The target was the archaeal arsenical resistance operon repressor ArsR2.

Target sequence: MRTDILKAMADETRLGILARLRKGEVCACKLPKLVGTTQPAVSQHLKVLSDSGLVQRRKEGTKRIYSLSPRGAKVLTAVSRW

Starting antibody Fv, numbered sequentially along each chain: VH: QVQLVQSGAEVKKPGSSVKVSCKASGGTISNYGISWVRQAPGQGLEWMGWILASVGIANYAQKFQGRVIITADESSNTAYMELNSLKSEDTAVYYCAKGSFGELTIDKASLFYYMEIWGQGTMVTVSS VL: DIVLTQTPLSLPVSLGDQASISCRSSQSLESYGGDLRLHWYLQKPGQSPKLLIYKGTNRASGVPDRFSGSGSGTDFTLKISRVEAEDLGVYFCSQGVNLLSATFGAGTKLELK

All structures and binding outcomes here were computed, and none was measured.

The first variant carried heavy-chain G56D, I57L, I106V and A109P. Ile57 had rested on target Arg2 and Leu6, and Ala109 on target Leu15, while Gly56 and Ile106 made only glancing contacts. With these substitutions, the binder was predicted to bind better, and the variant became the current lead. Leu57 moved to target Ile5 and Val75, Val106 settled against target Ala19 and Arg20, and Pro109 covered target Glu12 and Leu15. Asp56 stayed peripheral. Closer packing and a proline-stiffened CDR-H3 may both have helped.

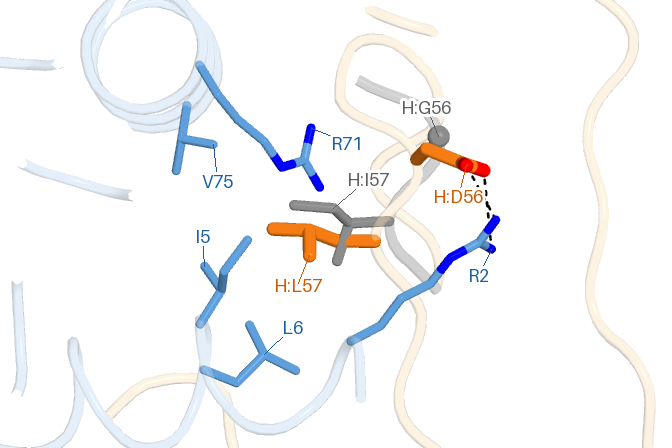
Heavy-chain I57L and G56D with target Arg2, Ile5, Leu6, Arg71 and Val75 (old side chains gray, new ones orange, target blue). Only one of the repeated predictions is pictured each time, with dashes for its possible hydrogen bonds; the description keeps to bonds found in a majority of the models.

Heavy-chain Y32F, G99L and P109S were combined with light-chain N98L. Heavy-chain Tyr32 and Gly99 had grazed target Trp82, Pro109 had covered target Glu12 and Leu15, and light-chain Asn98 had lain on target Ala10. The set was a predicted loss for binding. Light-chain Leu98 reached target Leu6 and Met9, but heavy-chain Ser109 only skimmed proline's partners. The binder shifted, shedding packing on target Val75, Ala78 and Trp82, which probably outweighed the new contacts.

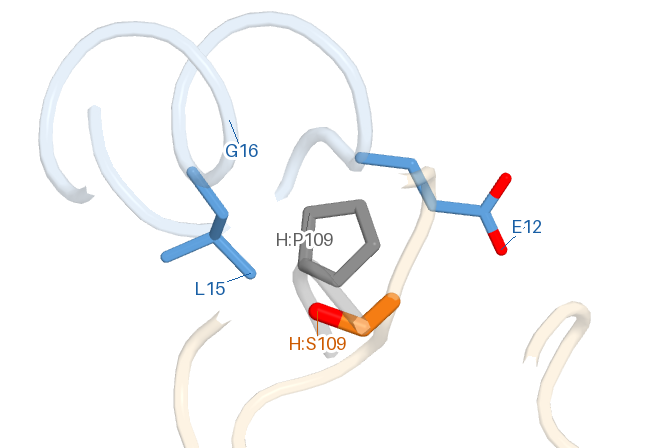
Heavy-chain P109S with target Glu12, Leu15 and Gly16.

Heavy-chain S100K replaced a serine that brushed target Trp82, and light-chain L99M a leucine lying against target Leu6 and Met9. Next to the current lead, this variant was expected to bind about equally well, and it was not kept. Heavy-chain Lys100 packed against Trp82 and hydrogen-bonded to its backbone, while light-chain Met99 added target Val79. The extra contacts did not explain the unchanged result.

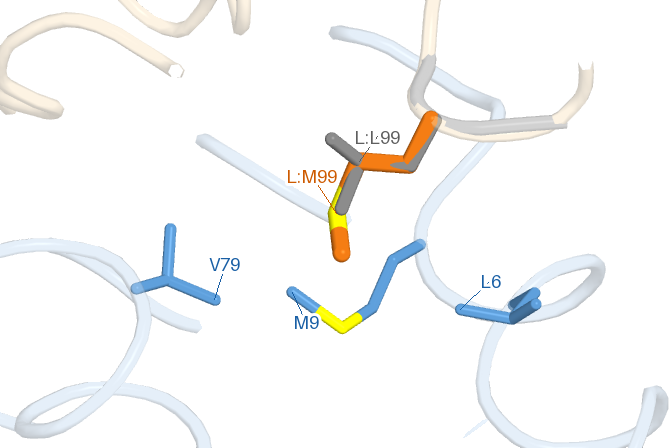
Light-chain L99M with target Leu6, Met9 and Val79.

Heavy-chain S100T, F101Y and P109G came with light-chain Y32D. In the heavy chain, Ser100 had bordered target Trp82, Phe101 had pressed on target Val79 and Trp82, and Pro109 on target Glu12 and Leu15. Light-chain Tyr32 had held Glu12 through packing and a backbone hydrogen bond. Once these changes were made, modelled binding was worse. Light-chain Asp32 kept the backbone bond but put a negative charge beside the glutamate. Heavy-chain Ser110 lost its hydrogen bond to Glu12, Tyr101 retained only Val79, and Gly109 made little contact. Repulsion and a looser loop were plausible causes.

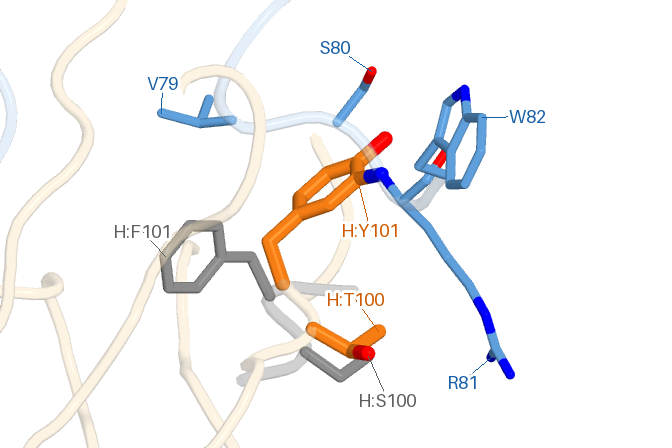
Heavy-chain F101Y and S100T with target Val79, Ser80, Arg81 and Trp82.

Heavy-chain D56R and light-chain S31K altered two marginal residues, the first near target Arg2 and Arg71, the second near target Glu12. The pair was roughly binding-neutral in the prediction and was set aside. Light-chain Lys31 formed a salt bridge with Glu12, and heavy-chain Arg56 a backbone hydrogen bond to Arg2. However, CDR-H2 gave up packing on target Ile5, Val75 and Ala78, perhaps cancelling the gains.

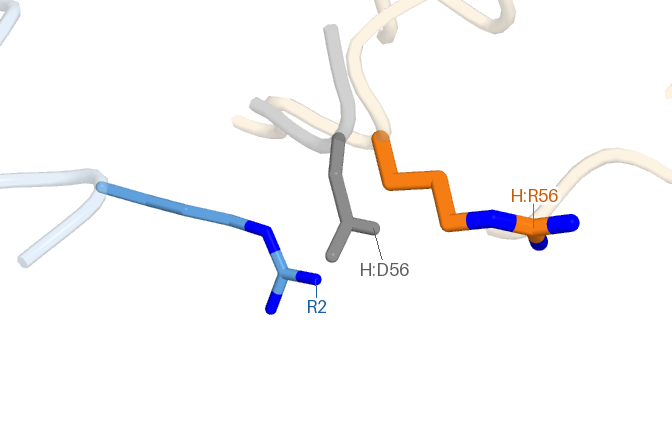
Heavy-chain D56R with target Arg2.

Heavy-chain Y32R and L52A replaced a tyrosine at the edge of target Trp82 and a leucine nestled against target Ala78 and Trp82. Compared with the current lead, this variant was predicted to bind worse. Ala52 had no lasting contact, and Arg32 merely grazed target Arg81 and Trp82. Alanine was probably too short to fill the space, though the arginine may have contributed.

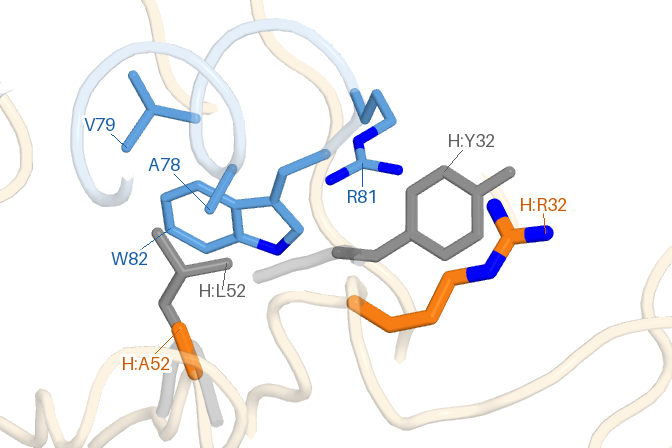
Heavy-chain L52A and Y32R with target Ala78, Val79, Arg81 and Trp82.

Heavy-chain L52Y and L57Y exchanged the leucines lying on target Ala78 and Trp82, and on target Ile5 and Val75, respectively. With both tyrosines in place, computed binding was far worse. Tyr52 hydrogen-bonded to Trp82 and the Ala78 backbone, and Tyr57 to the backbone of target Arg2, but heavy-chain Val55 lost its backbone bond to target Arg71. The larger rings may have pushed CDR-H2 out of position.

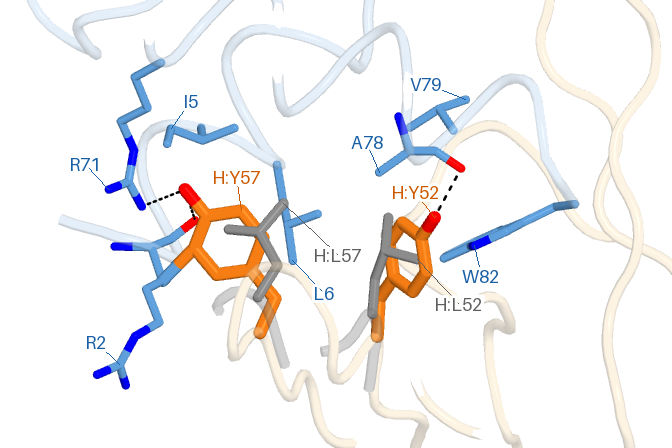
Heavy-chain L57Y and L52Y with target Arg2, Ile5, Leu6, Arg71, Ala78, Val79 and Trp82.

Another variant joined heavy-chain S54K, F101Y and S110D to light-chain Y32D. Heavy-chain Ser54 had skimmed target Ala78, and Phe101 had covered target Val79 and Trp82. Heavy-chain Ser110 and light-chain Tyr32 had both hydrogen-bonded to target Glu12. The combination was a modelled loss for binding. Both aspartates sat near Glu12, making repulsion a likely cause. Heavy-chain Tyr101 again lost Trp82, and Lys54 found no steady partner.

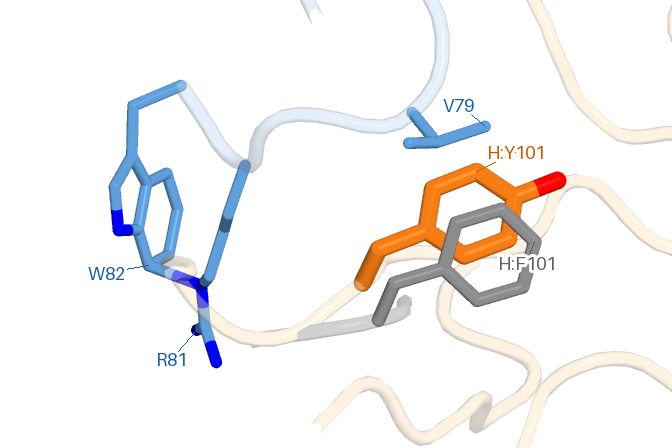
Heavy-chain F101Y with target Val79, Arg81 and Trp82.

Heavy-chain G33N and A58L enlarged two residues that had only brushed the target, at Trp82 and Leu6 respectively. Against the current lead, this variant was expected to bind better, and both substitutions were carried forward. Leu58 packed on target Met1, while Asn33 made no stable contact. Heavy-chain Ser110 gained packing on target Glu12, although Leu57 left target Val75. The added hydrophobic contact was a tempting explanation, but neither substitution was tested alone.

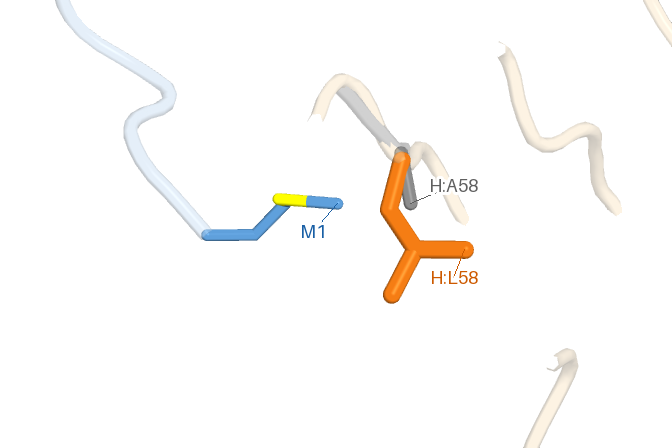
Heavy-chain A58L with target Met1.

Heavy-chain Y32G and G102D were tried with light-chain Y32S and N98Q. Heavy-chain Tyr32 had lacked a steady partner, and Gly102 had skirted target Val79, Ser80 and Trp82. Light-chain Tyr32 had held target Glu12, and Asn98 had met target Ala10. With these substitutions, predicted binding was worse. Light-chain Ser32 added a hydrogen bond to Glu12 and Gln98 moved to target Leu15, while the new heavy-chain residues hardly engaged. Both light-chain position 32 and heavy-chain Ser110 stopped packing on Glu12, suggesting that a small polar group could not replace that cover.

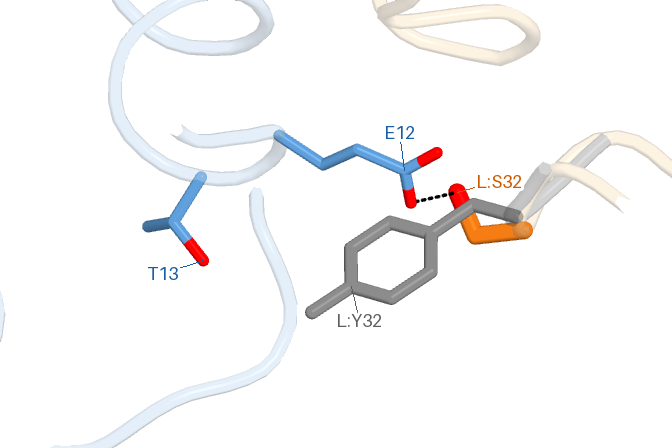
Light-chain Y32S with target Glu12 and Thr13.

Heavy-chain V55F, L104F and P109T changed three well-engaged residues. Val55 had bonded to target Arg71 through its backbone and lain against target Lys74, Val75 and Ala78. Leu104 had covered target Leu15 and Ala19, and Pro109 target Glu12 and Leu15. The trio was a large predicted loss for binding. No reliable binding arrangement emerged, so there were no new contacts to interpret. The phenylalanines may simply have been too bulky.

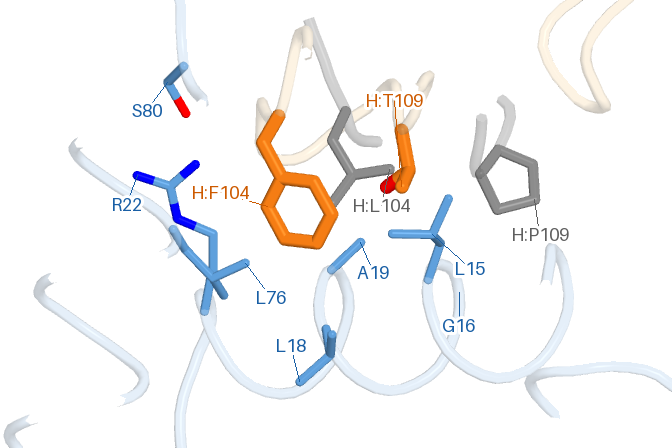
Heavy-chain L104F and P109T with target Leu15, Gly16, Leu18, Ala19, Arg22, Leu76 and Ser80.

Heavy-chain N31Q and L58V replaced an asparagine grazing target Arg81 and the leucine on target Met1. Next to the current lead, this variant was computed to bind about equally well, and it was not adopted. Neither new residue held a contact, and heavy-chain Ser110 stopped packing on target Glu12. Those contacts therefore seemed dispensable, casting doubt on Met1 as the source of the earlier gain.

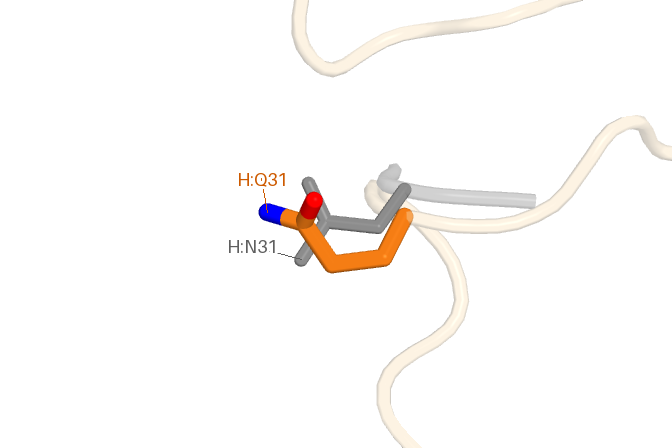
Heavy-chain N31Q, with no target residue close enough to be drawn.

Heavy-chain L57F and S110F acted on a leucine now lying on target Ile5 and Leu6, and on the serine hydrogen-bonded to target Glu12. With both made, the binder was predicted to bind far worse. Phe57 added target Met9 and Val75, but Phe110 could only pack on Glu12, and light-chain Tyr32 lost its backbone bond to that residue. Crowding around the glutamate was one possibility. This was also the second large drop with an aromatic at heavy-chain position 57.

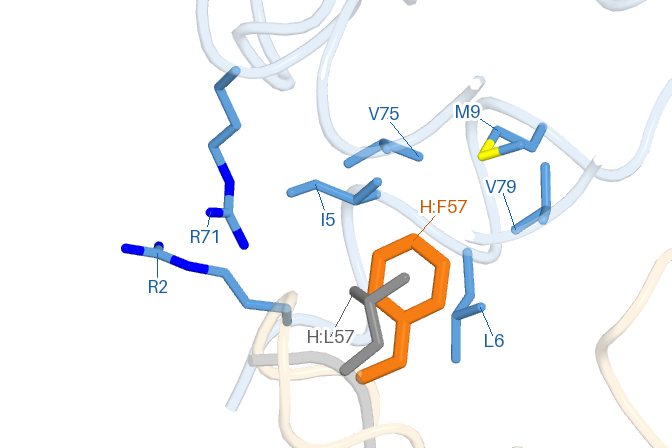
Heavy-chain L57F with target Arg2, Ile5, Leu6, Met9, Arg71, Val75 and Val79.

Heavy-chain L52I and Y113F accompanied light-chain Y32R. Heavy-chain Leu52 had rested on target Ala78, Tyr113 had lacked a steady contact, and light-chain Tyr32 had held target Glu12. The set was a predicted gain for binding and became the current lead. Light-chain Arg32 preserved the packing and backbone bond and added a salt bridge, while heavy-chain Ser110 and light-chain Arg37 let go of Glu12. Heavy-chain Ile52 touched only lightly, and Phe113 stayed clear. Heavy-chain Phe101 gained target Ser80, Leu111 reached target Met9, and Gly102 formed a backbone-to-backbone hydrogen bond with target Arg81. Arginine's length and charge probably suited Glu12, though the closer CDR-H3 fit could have mattered as much.

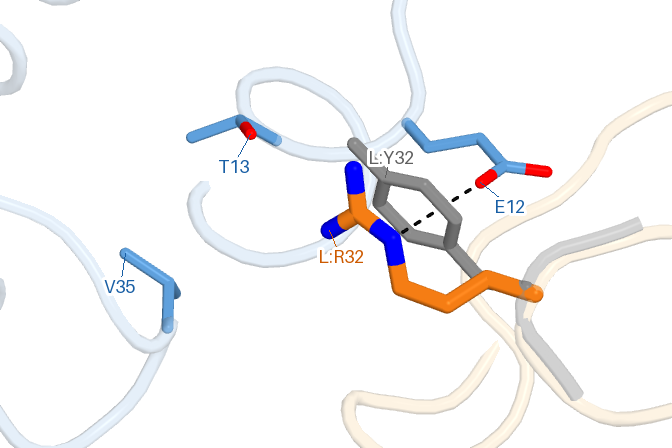
Light-chain Y32R with target Glu12, Thr13 and Val35.

Heavy-chain S54P and Y114F were combined with light-chain L99P and L100P. The heavy-chain residues had skimmed target Lys74 and Arg81, respectively, and the light-chain leucines had lain on target Val79 and Leu6. Relative to the current lead, this variant was expected to bind worse. Light-chain Pro99 moved to Leu6 and heavy-chain Phe114 met target Trp82, but the other two prolines made no lasting contact. CDR-H3 lost its recent contacts with target Met9, Ser80 and Arg81. Adjacent prolines may have reshaped CDR-L3 and disturbed the neighboring loop.

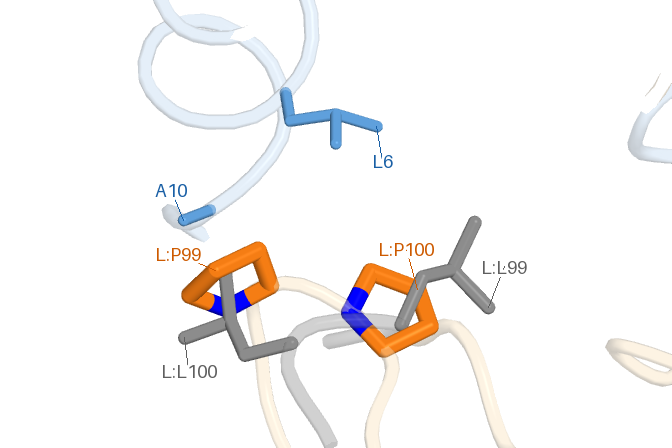
Light-chain L99P and L100P with target Leu6 and Ala10, the old binder overlaid on the new pose.

The best design carried heavy-chain G33N, L52I, G56D, I57L, A58L, I106V, A109P and Y113F, plus light-chain Y32R. It was predicted to bind far better than the starting Fv, with a confidently modelled interface.

Final sequence: VH: QVQLVQSGAEVKKPGSSVKVSCKASGGTISNYNISWVRQAPGQGLEWMGWIIASVDLLNYAQKFQGRVIITADESSNTAYMELNSLKSEDTAVYYCAKGSFGELTVDKPSLFFYMEIWGQGTMVTVSS VL: DIVLTQTPLSLPVSLGDQASISCRSSQSLESRGGDLRLHWYLQKPGQSPKLLIYKGTNRASGVPDRFSGSGSGTDFTLKISRVEAEDLGVYFCSQGVNLLSATFGAGTKLELK

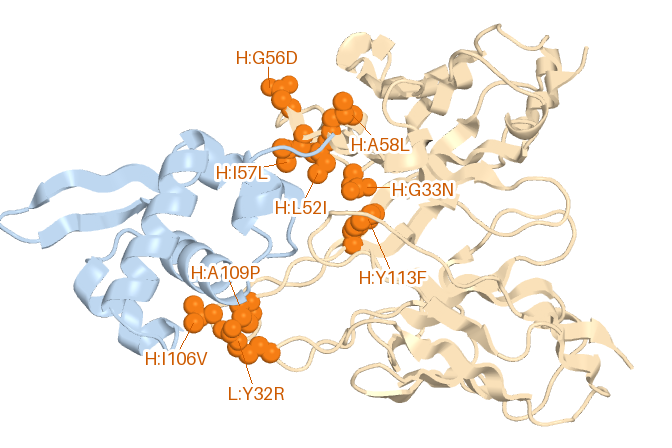
The whole final complex, with the target pale blue, the binder pale orange and side chains that differ from the start as orange spheres.

The predictions favored hydrophobic cover of the target's helices. Heavy-chain Leu104, Val106, Pro109 and Leu111 spanned target Met9, Leu15, Ala19 and Arg20. Heavy-chain Trp50 and Asn59 joined light-chain Leu100 around target Leu6, while heavy-chain Phe101 and light-chain Leu99 met target Val79. Heavy-chain Val55 fitted against target Lys74, Val75 and Ala78.

The favored polar contacts were backbone bonds from heavy-chain Val55 to target Arg71 and from Gly102 to target Arg81, together with a long, positive side chain at light-chain position 32 facing target Glu12. Medium-sized aliphatic residues were preferred at heavy-chain positions 52 and 57, and proline at 109.

Since substitutions always came in groups, the warnings remained inferences. The predictions argued against acids near target Glu12, aromatics at heavy-chain positions 52, 55, 57, 104 and 110, and paired prolines in CDR-L3. They did not reward extra contacts that came at the expense of the existing backbone bonds.